The binder covers a surface near the N-terminus of a DUF5131 family protein from Chloroflexota, made up of a helix, the exposed edge of a β-strand and the loops around them.

Target sequence: MPESPRLLKDVPDEYVRRVFDVMVKADWHSYQVLTKRSRRLARLGQTLPWRPHIWAGVSIESDQYVWRADHLREVPAHVRFISAEPLLGPLPRLKLDGIHWLITGGESGHGYRACDPDWVRDLRDRCQAAGAAFFHKQWGGRTPKSGGRDLDGRTWSQMPGDTKVPPLNEPTPERLLQPVLFEP

The starting design is a 65-residue minibinder: MIDEEEFDDEELELEDEIAKDHKDLLELAELGRVKSVDEDGQIVLKLDDGEDWLLITIKLKKKKK

The two are predicted to dock like this:
Amino acid sequence: MPESPRLLKDVPDEYVRRVFDVMVKADWHSYQVLTKRSRRLARLGQTLPWRPHIWAGVSIESDQYVWRADHLREVPAHVRFISAEPLLGPLPRLKLDGIHWLITGGESGHGYRACDPDWVRDLRDRCQAAGAAFFHKQWGGRTPKSGGRDLDGRTWSQMPGDTKVPPLNEPTPERLLQPVLFEP
Amino acid sequence: MIDEEEFDDEELELEDEIAKDHKDLLELAELGRVKSVDEDGQIVLKLDDGEDWLLITIKLKKKKK
């Protein structure tokens, strides 16, 4: 009785396809598509029009969900990312092969659980070893910003290196336009 | 148009900005719900059935002229 019918039912695959058609046409924006339903992403994603400006991601908050990365690896996206937000524990079984970007963030709001810096350091070091970009968004706390975002004396804002946002025609030397970036 | 449960000023400003500068994204706004706008102007759209099934963070840019 109280709920809106559209919000109570699975979004049809056709609606997701329409969303992607809009994103394909508006290709000057960048889109980070994130889900917890990694199995559906793997199935539906086989026929979605992935473009360099449309990135696929899954949420992994604790080690019991690392299997979502296996589904993500099946998606034919140009950038595959993991959102560990909130990070609620270490992720010792997470494997980063085929993953291009990892975002960490602590929990915020009443009842937040503290984010141990050692969990984040481990993920950073594993990203470095695997060649994945590492982005530590926030420590969280009472509010999202209350703990800042420094880890070991600096901020970490690495991005995967295949954004479509062009350096205007010139192959910006430092960070873009690596023709063989992130190829499996 | 008046007795809306609650208007968030940020949500209204975002929709006005989309209508003015990013008409290409209005269809997305009709297909999902705006969940937030962050300080960098990113839009988060929610397309779900009661949990966060699909969140889309949009890094807005103006079309080149």
């Amino acid at each position: 009785m109280p709920e809106s019918p559209r919000l109570l039912k699975d979004v049809p695959d056709e609606y997701v396809r329409r969303v992607f058609d809009v994103m394909v046409k508006a290709d000057w924006h960048s889109y980070q598509v994130l889900t917890k339903r990694s199995r559906r992403l793997a199935r539906l994603g086989q026929t979605l029009p992935w473009r360099p400006h449309i990135w696929a991601g899954v949420s992994i908050e604790s080690d019991q969900y690392v299997w979502r990365a296996d589904h993500l690896r099946e998606v034919p996206a140009h950038v595959r990312f993991i959102s560990a937000e909130p990070l609620l524990g270490p992720l010792p079984r997470l494997k980063l092969d085929g993953i291009h970007w990892l975002i960490t963030g602590g929990e915020s709001g009443h009842g937040y659980r503290a984010c141990d810096p050692d969990w984040v350091r481990d993920l950073r070091d594993r990203c470095q070893a695997a060649g994945a970009a590492f982005f530590h968004k926030q420590w969280g706390g009472r509010t999202p910003k209350s703990g800042g975002r420094d880890l070991d004396g600096r901020t970490w804002s690495q991005m995967p290196g295949d954004t479509k946002v062009p350096p205007l025609n010139e192959p910006t030397p430092e960070r873009l336009l690596q023709p063989v970036l992130f190829e499996p | 148009m008046i007795d809306e449960e609650e208007f968030d000023d940020e949500e209204l400003e975002l929709e006005d900005e989309i209508a003015k500068d990013h008409k290409d994204l209005l269809e997305l706004a009709e297909l999902g719900r705006v969940k937030s706008v962050d300080e960098d102007g990113q839009i988060v759209l929610k397309l779900d059935d009661g949990e966060d099934w699909l969140l889309i963070t949009i890094k807005l840019k103006k079309k080149k002229k």

All structures and binding outcomes described here come from computer modelling rather than measurement. At the start, the binder's second helix lies against target Tyr15, Arg18, Val19 and Val22, while its third strand pairs with the target strand through backbone hydrogen bonds to Ser30, Gln32 and Leu34. Each step alters the running best, initially the starting design, and is compared with it.

The first step puts phenylalanine in place of Leu28, tyrosine in place of Ile58 and isoleucine in place of Lys63, and is predicted to weaken binding. In the starting binder, helical Leu28 rests on target Val19 and Val22, strand residue Ile58 on target His29 and Tyr31, and loop residue Lys63 on target Trp28. The variant cannot be placed with confidence, so its contacts are unknown. The aromatic rings may crowd spaces suited to aliphatic side chains.

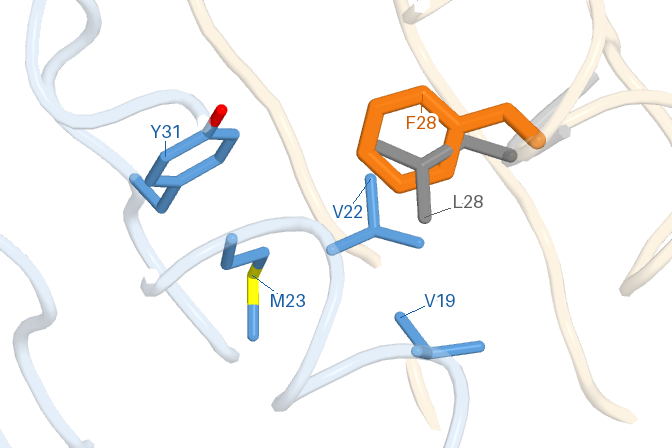
Phenylalanine (orange) in place of binder Leu28 (gray), with target Val19, Val22, Met23 and Tyr31 (blue). Dashes in these pictures mark polar contacts in a single prediction; the text goes by what most predictions agree on, which may be fewer bonds.

With valine in place of Ile56, histidine in place of Ile58 and tyrosine in place of Lys64, predicted affinity is lower. Binder Ile56 sits in the third strand against target Met23, Tyr31 and Val33, whereas Lys64 has no consistent partner. No reliable pose emerges, but a shorter side chain at 56 and a more polar one at 58 could both erode hydrophobic packing.

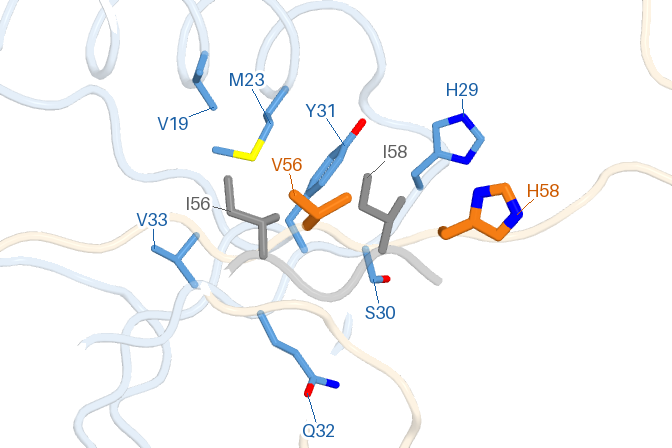
Valine and histidine in place of binder Ile56 and Ile58, overlaid on the earlier pose near target Met23, His29, Tyr31 and Val33.

Threonine in place of Asp24, histidine in place of Leu60 and isoleucine in place of Lys64 are together computed to be unfavorable. Binder Asp24, in the second helix, touches target Trp28 and hydrogen-bonds to His29, which binder Leu60 also contacts from its loop. Disturbing both partners of that histidine may be costly, although the variant's placement is too uncertain to tell.

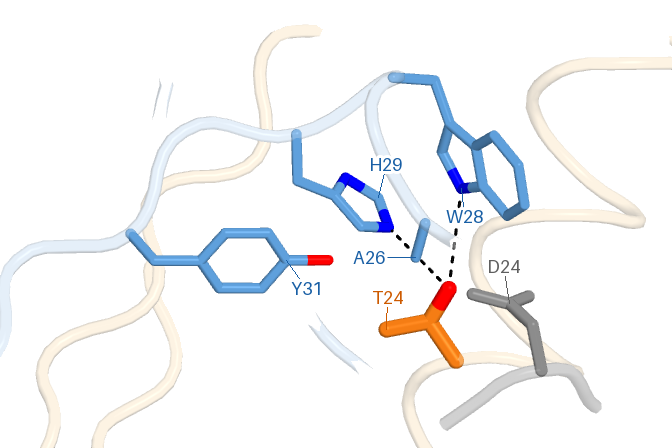
Threonine in place of binder Asp24, with target Ala26, Trp28, His29 and Tyr31.

Next come tyrosine in place of Asp48, serine in place of Ile56 and tyrosine in place of Ile58, and predicted affinity is much lower. The binder's loop residue Asp48 only grazes target Lys9 and Val11, so the two strand isoleucines seem the likelier source of the loss. Serine in particular offers little to the greasy patch around target Met23. Again there is no trustworthy pose, and the starting design remains the running best.

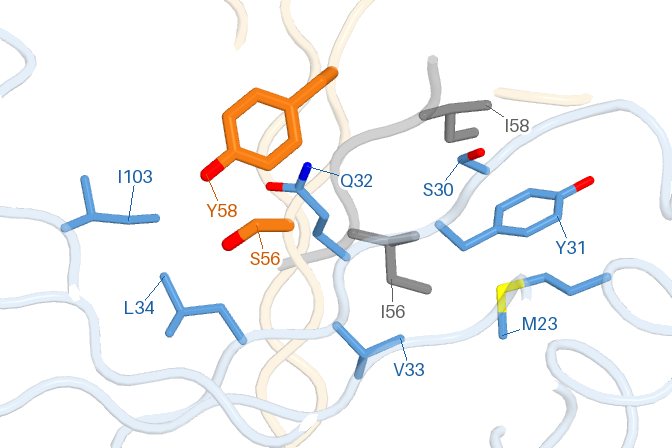
Serine and tyrosine in place of binder Ile56 and Ile58, overlaid on the earlier pose near target Met23, Tyr31 and Val33.

Glycine in place of Asp48, on its own, is predicted to strengthen binding. The glycine itself hardly meets the target, but its binder neighbors gain backbone hydrogen bonds, Asp49 with target Leu8 and Gly50 with target Lys9. Glycine tolerates backbone angles that other residues resist, which probably lets the loop settle against the target's main chain. The change is carried forward.

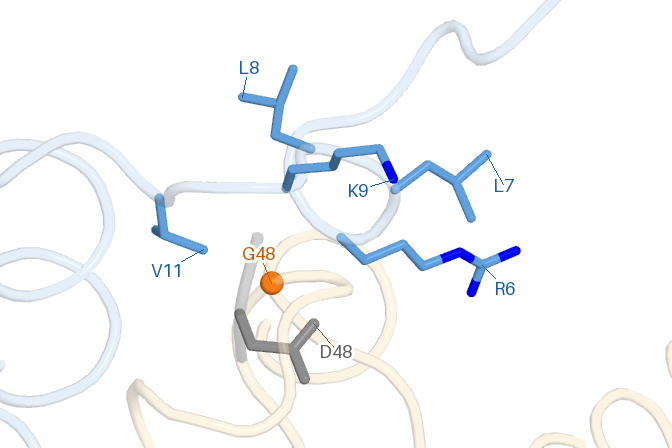
Glycine in place of binder Asp48, with target Leu8, Lys9 and Val11.

The following step brings glutamine in place of Lys46, alanine in place of Asp49 and isoleucine in place of Leu54, and predicted affinity is higher. Binder position 46, in the second strand, has no lasting contact either way. Ala49 shifts its backbone bond from target Leu8 to Lys9, replacing the one from Gly50, and also lies against that lysine. In the third strand, Leu54's packing on target Val33 gives way to light contacts spread over Val16, Val33, Leu34, Thr35 and Arg40. Binder Asp52 gains a salt bridge with target Arg37, despite approaching the like-charged Asp10. The gain cannot be assigned to one change, and all three are kept.

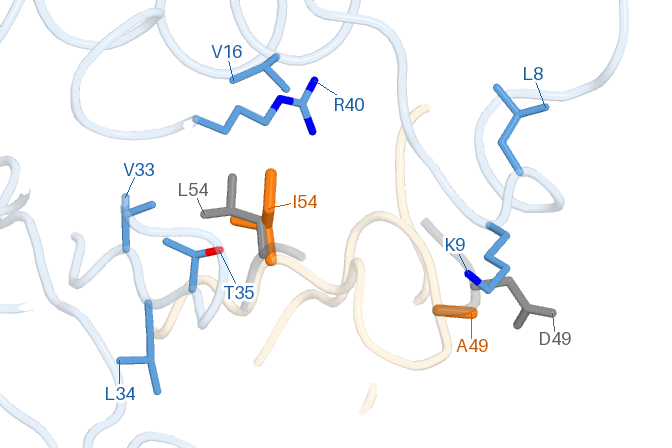
Alanine and isoleucine in place of binder Asp49 and Leu54, with target Leu8, Lys9, Val16, Val33 and Thr35.

Isoleucine in place of Leu28, isoleucine in place of Lys35 and asparagine in place of Asp52 leave predicted affinity about the same. Binder Ile28 keeps target Val22 but loses Val19, and position 35, in the first strand, stays off the interface. In the binder's loop, Asn52 trades the salt bridge with target Arg37 for a hydrogen bond while removing the like-charge pairing with Asp10, effects that may cancel. The running best is unchanged.

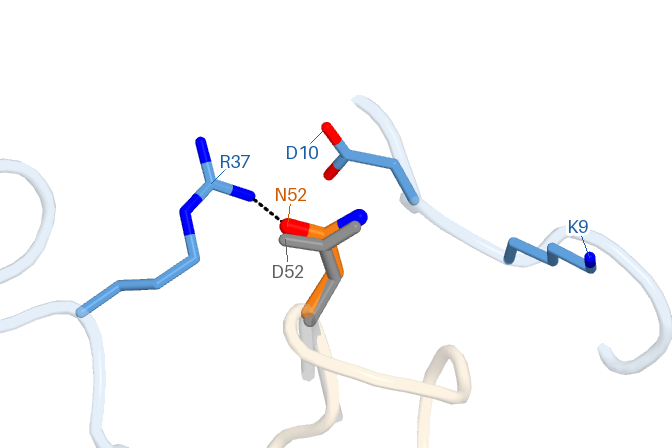
Asparagine in place of binder Asp52, with target Lys9, Asp10 and Arg37.

Valine in place of Ile54 is computed to be unfavorable. One carbon shorter, it still brushes target Val33, Leu34 and Thr35 but no longer reaches Val16 or Arg40, and nearby binder Asp52 moves off target Asp10. Both residues are β-branched and suit a strand, so isoleucine's extra reach is the probable difference. Ile54 stays.

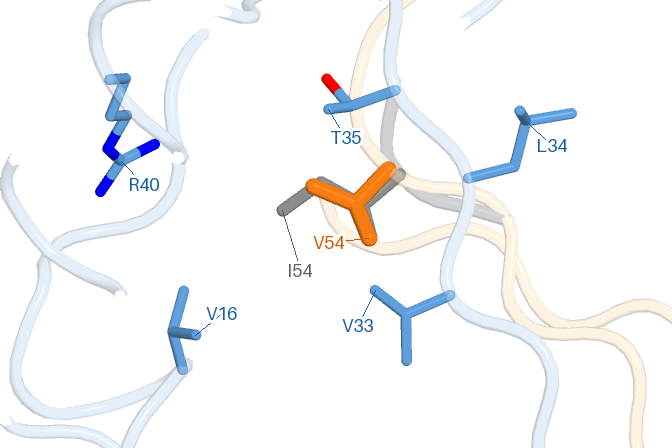
Valine in place of binder Ile54, with target Val16, Val33, Leu34, Thr35 and Arg40.

Leucine in place of Asp40, methionine in place of Gln42 and tyrosine in place of Lys63 are predicted to weaken binding greatly. Binder loop position 40 has no regular partner, Gln42 in the second strand only skims target Leu177, and Lys63 lies on target Trp28. None of the new side chains holds a contact. The binder shifts, and its helix loses packing on target Val19 and His29 along with the salt bridge from Glu27 to target Arg18. These local contacts do not explain why it moves.

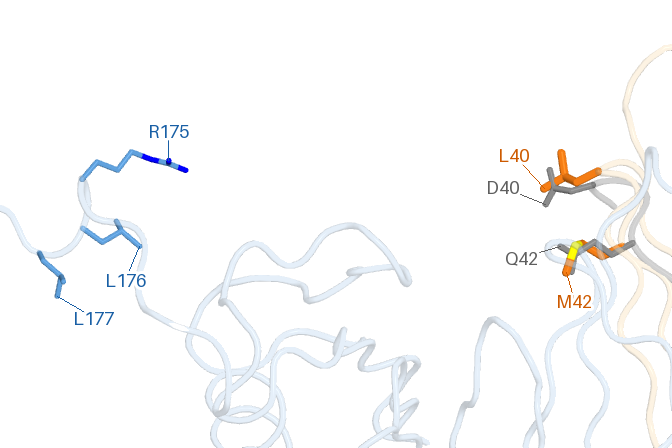
Leucine and methionine in place of binder Asp40 and Gln42, with target Arg175, Leu176 and Leu177.

With arginine in place of Lys61, predicted affinity is essentially unchanged. Just past the binder's third strand, the lysine lies on target Trp28, makes backbone hydrogen bonds to Trp28 and His29, and hydrogen-bonds to Ser30. Arginine gives up Trp28 but preserves the other bonds, suggesting that either long hydrogen-bond donor serves. Lysine is retained.

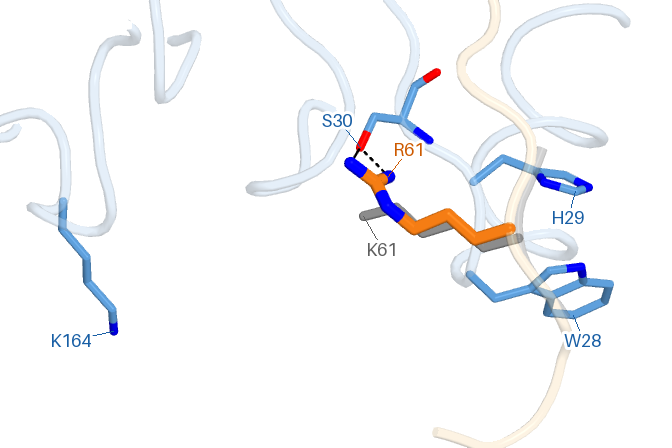
Arginine in place of binder Lys61, with target Trp28, His29 and Ser30.

Serine in place of Asp24, lysine in place of Asp38 and serine in place of Asp40 are computed to be roughly neutral. In the running best, binder Asp24 now merely grazes target Val22, and serine adds only a faint contact with Ala26. Binder positions 38 and 40 remain out of contact. The helix loses its salt bridge to target Arg18 and some packing on Val19 but gains a backbone hydrogen bond to Tyr15. The changes are not adopted.

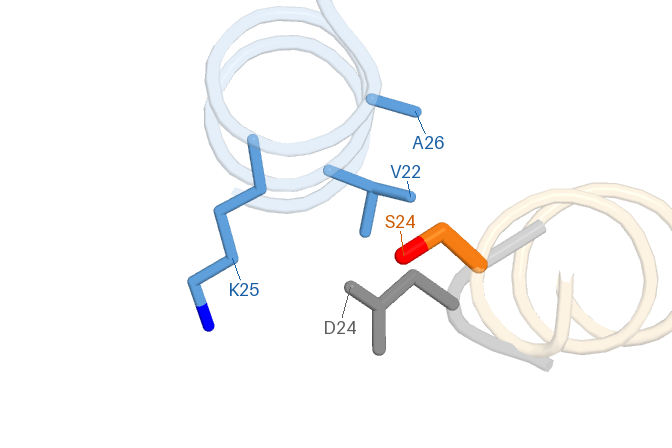
Serine in place of binder Asp24, with target Val22, Lys25 and Ala26.

Leucine in place of Lys61 lowers predicted affinity. It retains packing on target Trp28 and the backbone bond to His29, but the hydrogen bonds to Trp28 and Ser30 disappear. Since arginine keeps the Ser30 bond and is tolerated without Trp28, that polar link appears to matter more here than covering the tryptophan. Lys61 remains.

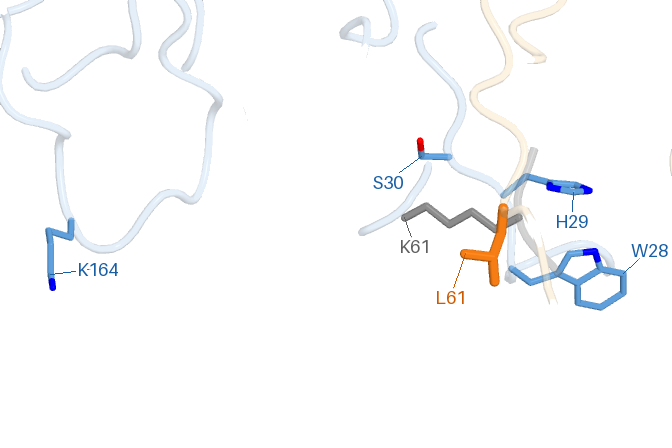
Leucine in place of binder Lys61, with target Trp28, His29 and Ser30.

For methionine in place of Lys35, lysine in place of Ser36 and leucine in place of Asp52, the computed result is strongly unfavorable. The first two, in the binder's first strand, have no stable contacts before or after. Leu52 leaves target Asp10 and Arg37 for Val33 and Thr35, and the binder adopts a different pose. Binder Glu51 takes over the salt bridge to Arg37, but helix contacts with target Arg18 and His29 are lost. Together with the asparagine variant, this suggests that position 52 needs polarity more than charge. The running best stands.

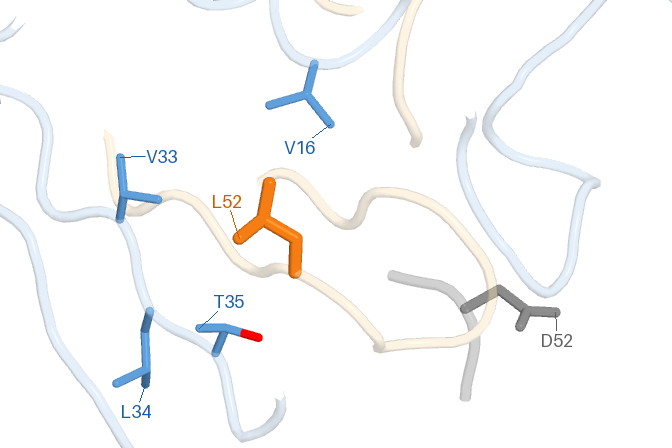
Leucine in place of binder Asp52, with the old binder overlaid on the new pose near target Val33, Leu34 and Thr35.

Aspartate in place of Glu39, asparagine in place of Asp40 and proline in place of Val44 are predicted to weaken binding. None of the original binder residues has a steady target partner, and Asp39 actually gains a contact with target Lys145. The contacts say little about the decline. Proline lacks an amide hydrogen and may disrupt the binder's second strand. The variant is set aside.

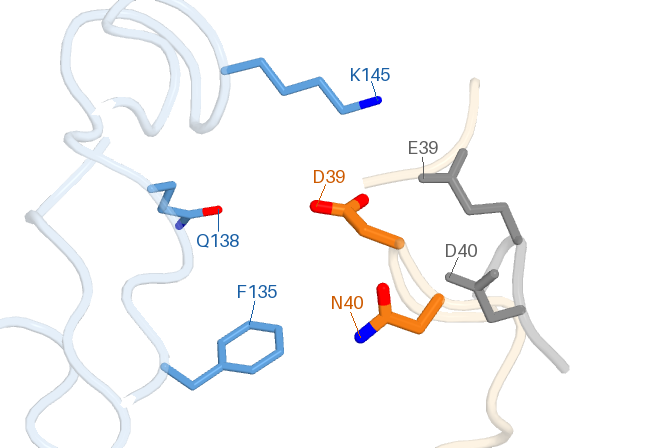
Aspartate and asparagine in place of binder Glu39 and Asp40, with the old binder overlaid on the new pose near target Lys145.

Glutamate in place of Asp24, isoleucine in place of Leu28 and isoleucine in place of Gln42 raise predicted affinity. Where binder Asp24 hardly reaches the target, the longer Glu24 lies against target Ala26 and Trp28 and hydrogen-bonds to His29. Binder Ile28 covers target Val19 and Val22 as leucine does, and Ile42 trades a glancing contact with target Leu177 for one with Pro179. Glutamate's reach is a plausible explanation, though it is not tested alone. All three changes enter the running best.

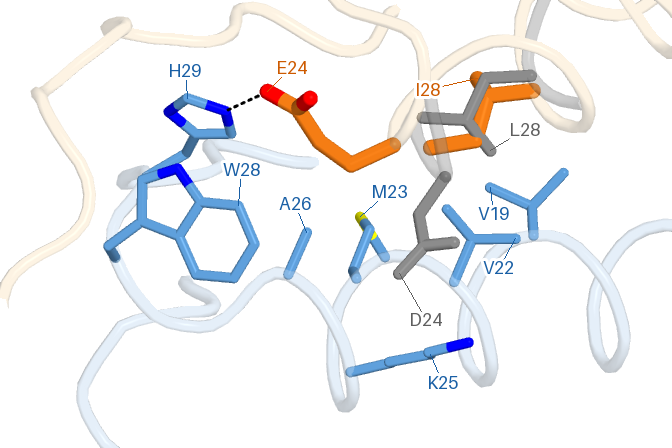
Glutamate and isoleucine in place of binder Asp24 and Leu28, with target Val19, Val22, Ala26, Trp28 and His29.

With serine in place of Glu27, serine in place of Ile58 and arginine in place of Lys59, predicted affinity falls sharply. Binder Ser27 loses the helix's salt bridge to target Arg18. Ser58 gives up packing on target His29 and Tyr31 and takes over the backbone bond to Ser30 from binder residue 59, suggesting that the strand pairing has slipped. The pose shifts, and binder Glu24 loses its bond to His29. These changes are discarded.

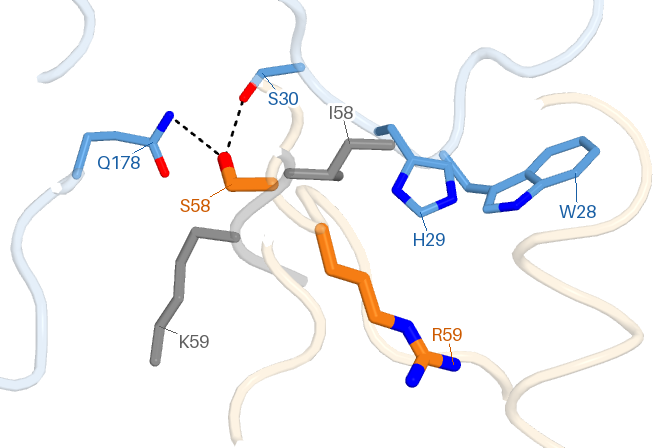
Serine and arginine in place of binder Ile58 and Lys59, with the old binder overlaid on the new pose near target Trp28, His29 and Ser30.

The best design overall carries Glu24, Ile28, Ile42, Gln46, Gly48, Ala49 and Ile54. Its interface is modelled with confidence, and its predicted affinity is much higher than that of the starting design.

Final sequence: MIDEEEFDDEELELEDEIAKDHKELLEIAELGRVKSVDEDGIIVLQLGAGEDWILITIKLKKKKK

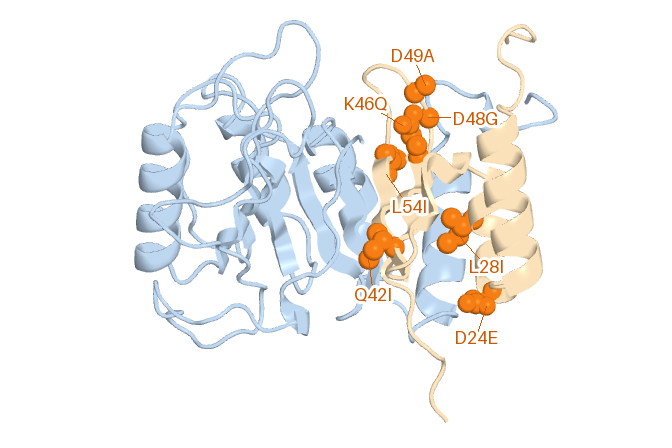
The final complex, with the target in pale blue, the binder in pale orange and side chains that differ from the start as orange spheres.

Against this target, the predictions favor a binder strand that pairs through residues 55, 57 and 59 with target Leu34, Gln32 and Ser30. Isoleucines at binder 56 and 58 cover target Met23, His29 and Tyr31, and isoleucine outperforms valine at 54. On the binder helix, aliphatic residues at 28 and 31 suit target Val19 and its neighbors, while glutamates at 24 and 27 reach target His29 and Arg18. The binder's loops are best served by glycine at 48, a polar residue at 52 facing target Arg37, and lysine or arginine at 61 beside target Ser30.

The predictions disfavor leucine at binder 61. They also argue against shrinking position 56, aromatic or polar residues at 58, phenylalanine at 28, leucine at 52 and proline in the second strand, although each of these is seen only alongside other changes.